Client: The site I want to cover on a nucleotidyltransferase family protein mixes greasy side chains and an open strand edge with charged and amide groups. How does a small binder cover the first kind of surface while keeping the polar groups satisfied?

The target sequence is: MDTEKKLAALVKIAEILNQNGITWAVGASSLLYIKGITHDFHDIDIMISENDVEKVKALLSDYETLQQRIPNAQYKSKAFLEYMIEGIEFDIIAGFTIVAEDVEHYFPLKKENIKEITFIDNMPIPLQSVEEWKTYYSLMGKIEKAQMIELHLKD

My starting minibinder, of 78 residues, is: QIFDIEDLPFDYDPREIYLYGLALGAFKKLGIKDKKEKEKLLEEIFDELVKSFTEFGPKLSSKETEEFIAEKIKEKLN

Co-folded model of the target and the binder:
Amino acid sequence: MDTEKKLAALVKIAEILNQNGITWAVGASSLLYIKGITHDFHDIDIMISENDVEKVKALLSDYETLQQRIPNAQYKSKAFLEYMIEGIEFDIIAGFTIVAEDVEHYFPLKKENIKEITFIDNMPIPLQSVEEWKTYYSLMGKIEKAQMIELHLKD
Amino acid sequence: QIFDIEDLPFDYDPREIYLYGLALGAFKKLGIKDKKEKEKLLEEIFDELVKSFTEFGPKLSSKETEEFIAEKIKEKLN
Repeated sequence: MDTEKKLAALVKIAEILNQNGITWAVGASSLLYIKGITHDFHDIDIMISENDVEKVKALLSDYETLQQRIPNAQYKSKAFLEYMIEGIEFDIIAGFTIVAEDVEHYFPLKKENIKEITFIDNMPIPLQSVEEWKTYYSLMGKIEKAQMIELHLKD
Repeated sequence: QIFDIEDLPFDYDPREIYLYGLALGAFKKLGIKDKKEKEKLLEEIFDELVKSFTEFGPKLSSKETEEFIAEKIKEKLN
């Protein structure tokens, strides 16, 4: 998949979200790519504030929704919206919740937790931290990803 | 380039950051490249941009909003 095509799709969605005052940030594999930890990504994972779920549904109502073939039982997030946009899969998540060892770990996105931003074609893209994603990948059992982040964070 | 939100000239707000990004685009269209000149012009107009966007921003595309910002910059240059 052409990385510039994936980033163009991100910019398109970012315009809609930013224009409408949505509290959001990029996470997971596209975050790792943007931070230079990895050299590719496939899906775009976006966290939103729980207060914005219905507004985001309305804003994106014209895009094709994806039917999950296998539900992710490990994640009990408050909302999990999937779209196909410009041929790219977007996962939009509110109230991100990971179940590990029968414990629910709740990680809602809040404005005060968004510390970094990048600009792609002059469009602001708020970013989750790689530190919190190291924690998330560890809880998810994705140890290779967590180790890649740890290596990146050396003193 | 990755930026700390605390280093931006305003409190975090998705709409204000959106306007900031469009202002960067407007400076590029106008050929204004000097960092200090851009900072000065933006400081002079930003409160007006936020007020204008609050009144009618949702009715404009990002392209139309960028053009509006470019016109406001031109007014300060004259």

Consultant: Every structure and effect here comes from a computed assessment of the interface, not from measurement. At the start, a short binder strand pairs with the target's backbone at I117. The binder's first helix lies across target G21, I22, I117, F119 and P124, and later segments reach target Q19 and E15.

Client: The first step is I to V at position 5. What happens?

Consultant: Binder I5, in the loop after the strand, rests against target I114, K115, E116 and I117 and makes a backbone hydrogen bond with K115. Predicted affinity rises, so this design becomes the incumbent, the one later steps build on. Valine keeps those contacts, and binder Y12 now reaches target I117. The smaller branched side chain may let its neighbours settle closer.

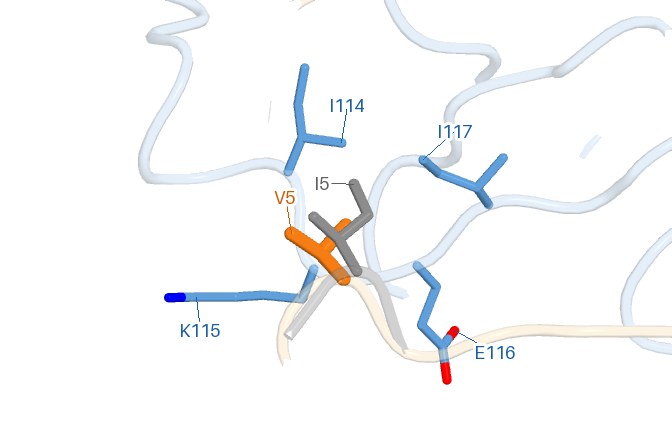
I to V at binder position 5, with the old side chain gray, the new one orange, and target I114, K115, E116 and I117 blue. Dashes in these pictures mark polar contacts in a single prediction; the description keeps to bonds found in a majority of the models.

Client: What about Q to S at position 1?

Consultant: Binder Q1 hydrogen-bonds to target T118 through its backbone. The ranking is essentially unchanged, and Q1 stays. Serine makes the same bond, which suggests that the side chain matters little here.

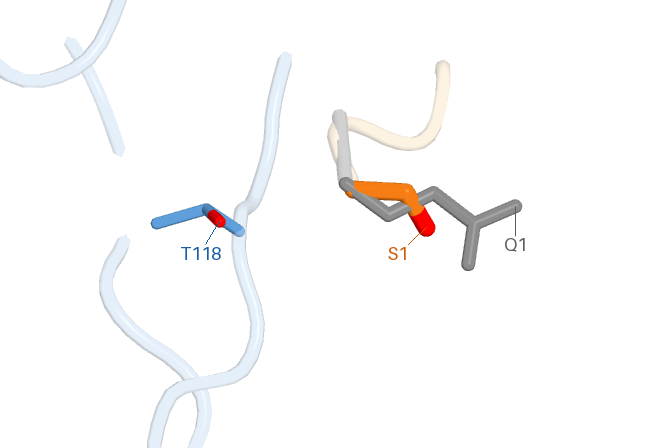
Q to S at binder position 1, beside target T118.

Client: And L to K at position 22?

Consultant: Binder L22, in the first helix, only grazes target N122. This replacement ranks worse and is dropped. Lysine brushes target D121, N122 and M123 without forming a steady salt bridge. Meanwhile binder I17 loses target F119, and binder S62 loses a hydrogen bond to target E15, so the lysine may unsettle the fit while offering little in return.

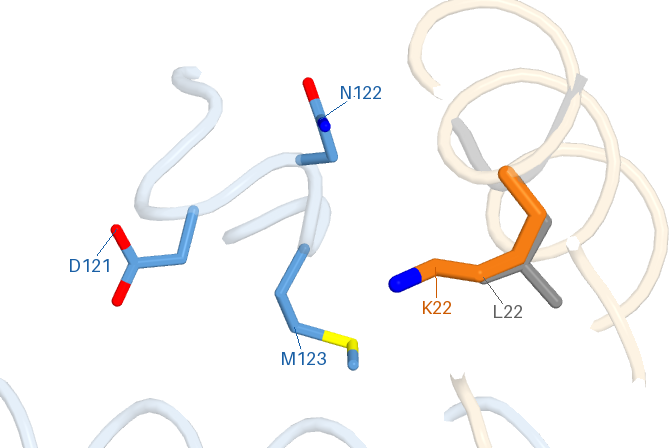
L to K at binder position 22, with target D121, N122 and M123.

Client: How does S to K at position 62 fare?

Consultant: Binder S62, in the third helix, sits against target E15 and hydrogen-bonds to it through both backbone and side chain. Predicted affinity holds about level, so serine remains. Lysine gives up the side-chain bond to E15 but reaches target M123 and bonds to the backbone of D121, while binder Y18 gains contact with E15. The gains and the loss plausibly cancel.

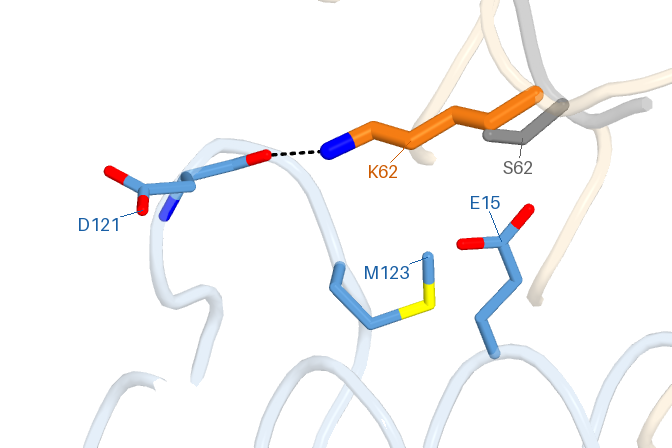
S to K at binder position 62, with target E15, D121 and M123.

Client: What does L to Q at position 24 do?

Consultant: Binder L24, in the first helix, has no lasting contact with the target. The replacement is expected to help, and Q24 joins V5 in the incumbent. Glutamine only skims target N122, so the contacts hardly explain the gain. An amide may simply suit this rim of the interface better than a hydrocarbon.

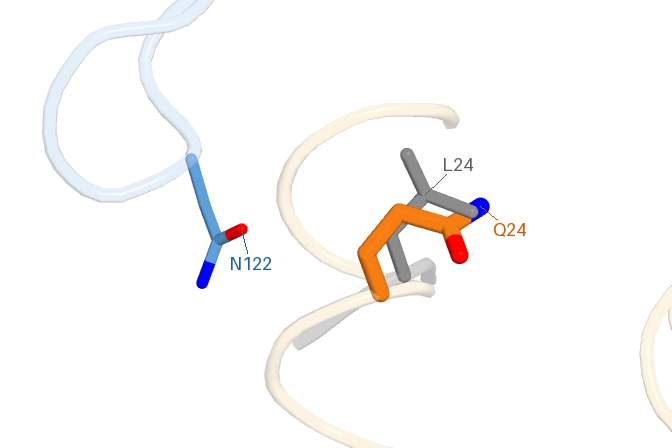
L to Q at binder position 24, near target N122.

Client: Next come F to Y at position 3 and P to K at position 58, together.

Consultant: Binder F3 pairs its backbone with target I117 and leans on F119, while binder P58, in the second helix, lightly touches target N20. Predicted affinity falls, and neither is kept. Tyrosine retains the contacts of phenylalanine, and lysine finds no stable partner. The added hydroxyl or the loss of proline's rigidity could be responsible, but this step cannot separate them.

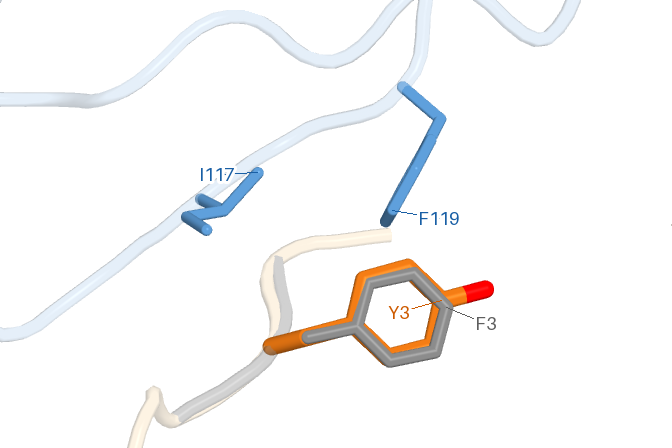
F to Y at binder position 3, with target I117 and F119.

Client: What about R to N at position 15 with P to Y at position 58?

Consultant: Binder R15, in the first helix, lies against target G21, with its positive charge near that of target K55. Binder P58 has its faint contact with target N20. The pair ranks far worse and is discarded. Asparagine bonds to the backbone of target N18 and tyrosine meets target Q19, but binder I17 loses target F119. The new contacts may draw the helix away from its nonpolar seat, though neither replacement can be blamed alone.

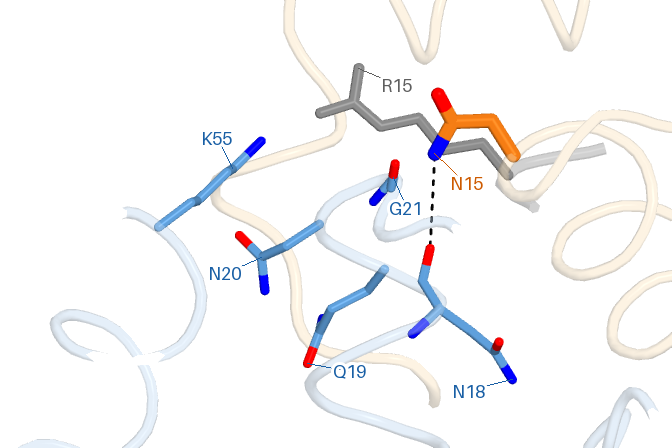
R to N at binder position 15, with target N18, Q19, N20, G21 and K55.

Client: And Y to L at position 12?

Consultant: Binder Y12, in the loop before the first helix, spans target K111, I114 and I117. Predicted affinity falls sharply, so tyrosine stays. Leucine scarcely reaches K111, and the damage spreads: binder V5 loses target I114, binder D13 loses its salt bridge to target K111, and binder I17 loses target F119. The long aromatic side chain probably braces this whole region.

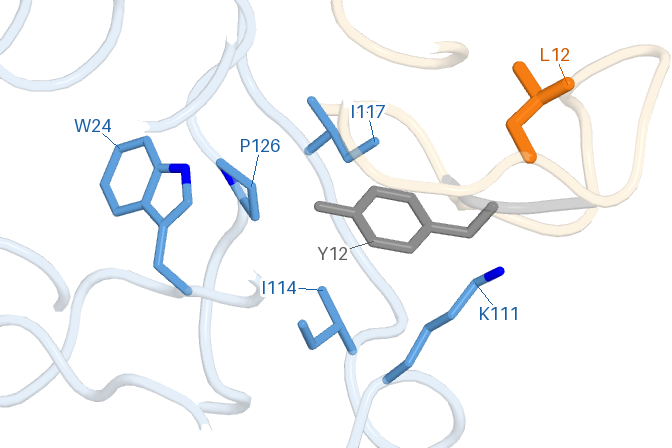
Y to L at binder position 12, with target W24, K111, I114, I117 and P126.

Client: What follows from Y to A at position 12 plus Q to R at position 24?

Consultant: Binder Y12 covers that same patch of target K111, I114 and I117, and binder Q24 just brushes target N122. This combination is expected to hurt badly, and the incumbent stands. Arginine reaches target F119, but alanine makes only glancing contact with K111. Binder V5 loses target I114 and I117, and the salt bridge from binder D13 disappears again. Given the previous step, the missing ring is the likely cause, while arginine's own effect is unknown.

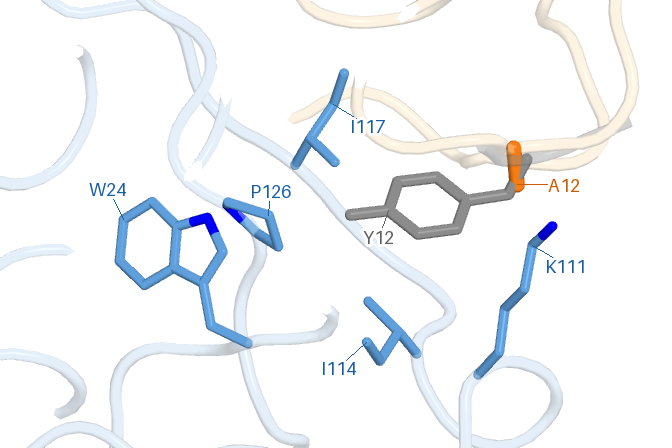
Y to A at binder position 12, with target W24, K111, I114, I117 and P126.

Client: How about Q to N at position 24?

Consultant: Binder Q24 has only its slight contact with target N122. The two designs rank about the same, and glutamine is retained. Asparagine grazes N122 too, which fits the idea that polarity matters more here than exact length.

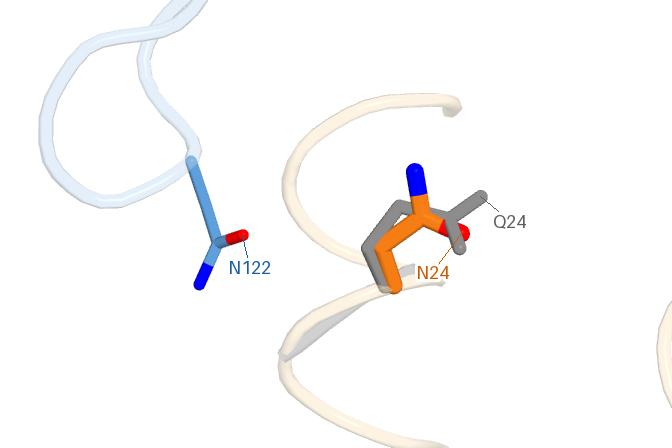
Q to N at binder position 24, near target N122.

Client: What does R to Q at position 15 do?

Consultant: Binder R15 still rests on target G21, close to the like charge of target K55. This design ranks better, and Q15 enters the incumbent. Glutamine lies against target N20 and G21 and hydrogen-bonds to the backbone of Q19, probably trading repulsion for a useful bond. Asparagine also removes the charge, so its poor showing may reflect its shorter reach or the accompanying tyrosine at binder position 58.

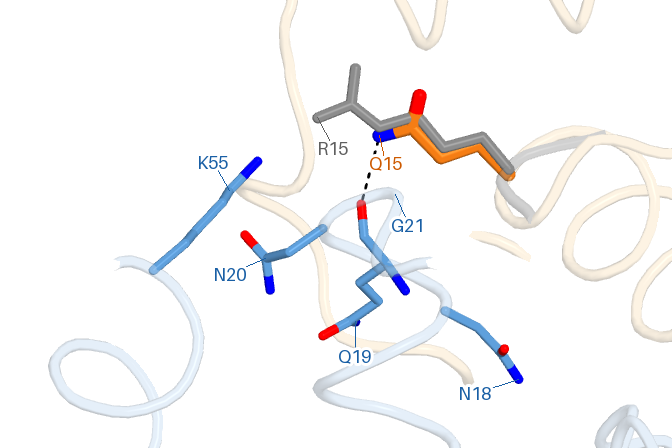
R to Q at binder position 15, with target N18, Q19, N20, G21 and K55.

Client: And G to S at position 25?

Consultant: Binder G25, in the first helix, is just within reach of target N122. Predicted affinity falls, and glycine stays. Serine presses more fully on N122, while binder Y20 loses target F119. Even a small side chain here may prop the helix away from a more valuable contact.

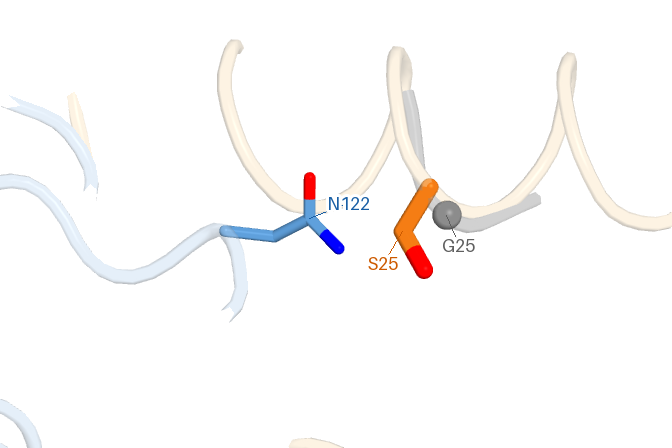
G to S at binder position 25, beside target N122.

Client: The next step combines V to F at position 5 and P to D at position 14.

Consultant: Binder V5 nestles along target I114 through I117, and binder P14, early in the first helix, covers target G21 and I22. The variant ranks far worse and is not carried forward. Its placement on the target is too uncertain for any new contacts to be described. Phenylalanine may be too bulky, and aspartate may put a charge against nonpolar surface, but both ideas are conjecture.

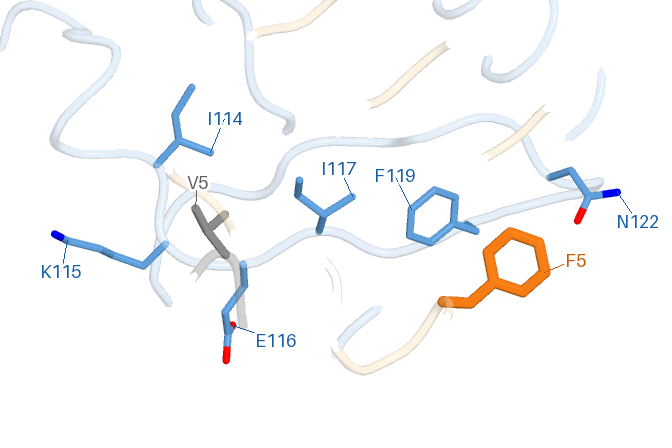
V to F at binder position 5, with the variant laid onto the earlier design's pose beside target I114, K115, E116, I117, F119 and N122.

Client: What about V to W at position 5 with I to W at position 17?

Consultant: Binder V5 contacts that same stretch, and binder I17, in the first helix, sits on target I117, F119 and P124. Predicted affinity falls steeply, leaving the incumbent in place. Binder W5 keeps only its contact and backbone bond with target K115, and W17 keeps only target I117, although binder Y12 gains target P126. The large rings seem to fit this surface poorly, but their shares of the loss cannot be told apart.

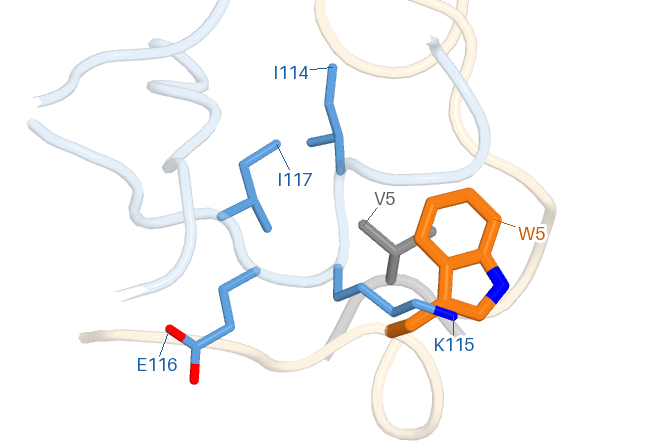
V to W at binder position 5, with target I114, K115, E116 and I117.

Client: And F to V at position 3 with I to V at position 17?

Consultant: Binder F3 pairs with the backbone of target I117 and touches F119, while binder I17 touches both of those and target P124. Together the replacements are expected to help, and both are adopted. The valines preserve those contacts. Binder Q1 gains a backbone hydrogen bond with target F119, and binder I2 gains target T118 while losing K35. Smaller branched side chains may let the strands pair further, though neither valine earns the credit alone.

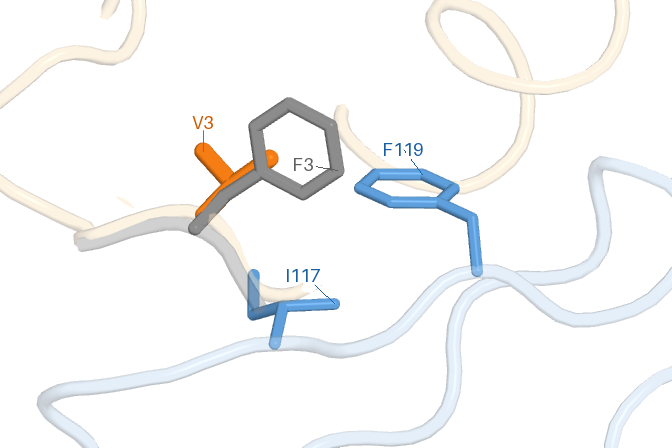
F to V at binder position 3, with target I117 and F119.

Client: How does V to I at position 3 fare?

Consultant: Binder V3 holds the backbone pairing with target I117 and rests on F119. Predicted affinity barely moves, so valine stays. Isoleucine makes the same contacts, suggesting that either branched, strand-favoring residue serves.

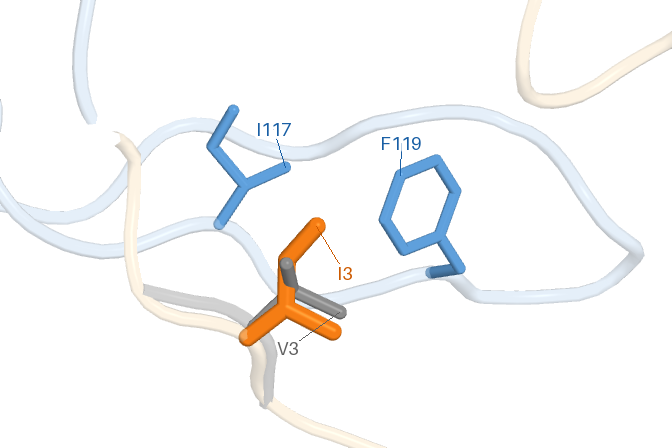
V to I at binder position 3, with target I117 and F119.

Client: Which design comes out best overall?

Consultant: The one carrying F to V at position 3, I to V at positions 5 and 17, R to Q at position 15, and L to Q at position 24. It ranks far better than the start and its predicted interface is confident, though whether it really binds is unknown.

Its sequence is: QIVDVEDLPFDYDPQEVYLYGLAQGAFKKLGIKDKKEKEKLLEEIFDELVKSFTEFGPKLSSKETEEFIAEKIKEKLN

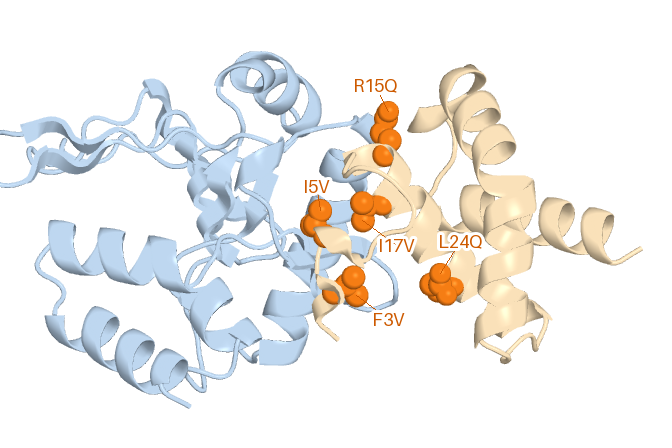
The whole final complex, with the target pale blue, the binder pale orange, and side chains that differ from the start as orange spheres.

Client: So what does this target want from a binder?

Consultant: The predictions favor a binder whose first residues pair backbone to backbone with target K115, I117 and F119, supported by compact, branched nonpolar side chains: valine or isoleucine at binder position 3, and valine at 5 and 17. They favor tyrosine at 12, covering target K111, I114 and I117 beside the salt bridge from binder D13. Glutamine suits position 15, where it can bond to the target's backbone, and a neutral amide suits the rim at 24. Binder Y18, Y20, F53 and L60 also contact the target, but no step tests them.

The same predictions argue against shrinking binder Y12, placing a positive charge near target K55, or putting lysine at binder position 22 or serine at 25. Large rings at 5 and 17 and replacing the prolines at 14 and 58 also look unfavorable, although that evidence comes only from paired replacements. Above all, they favor keeping the binder seated on target I114, I117 and F119 over adding contacts around the edge.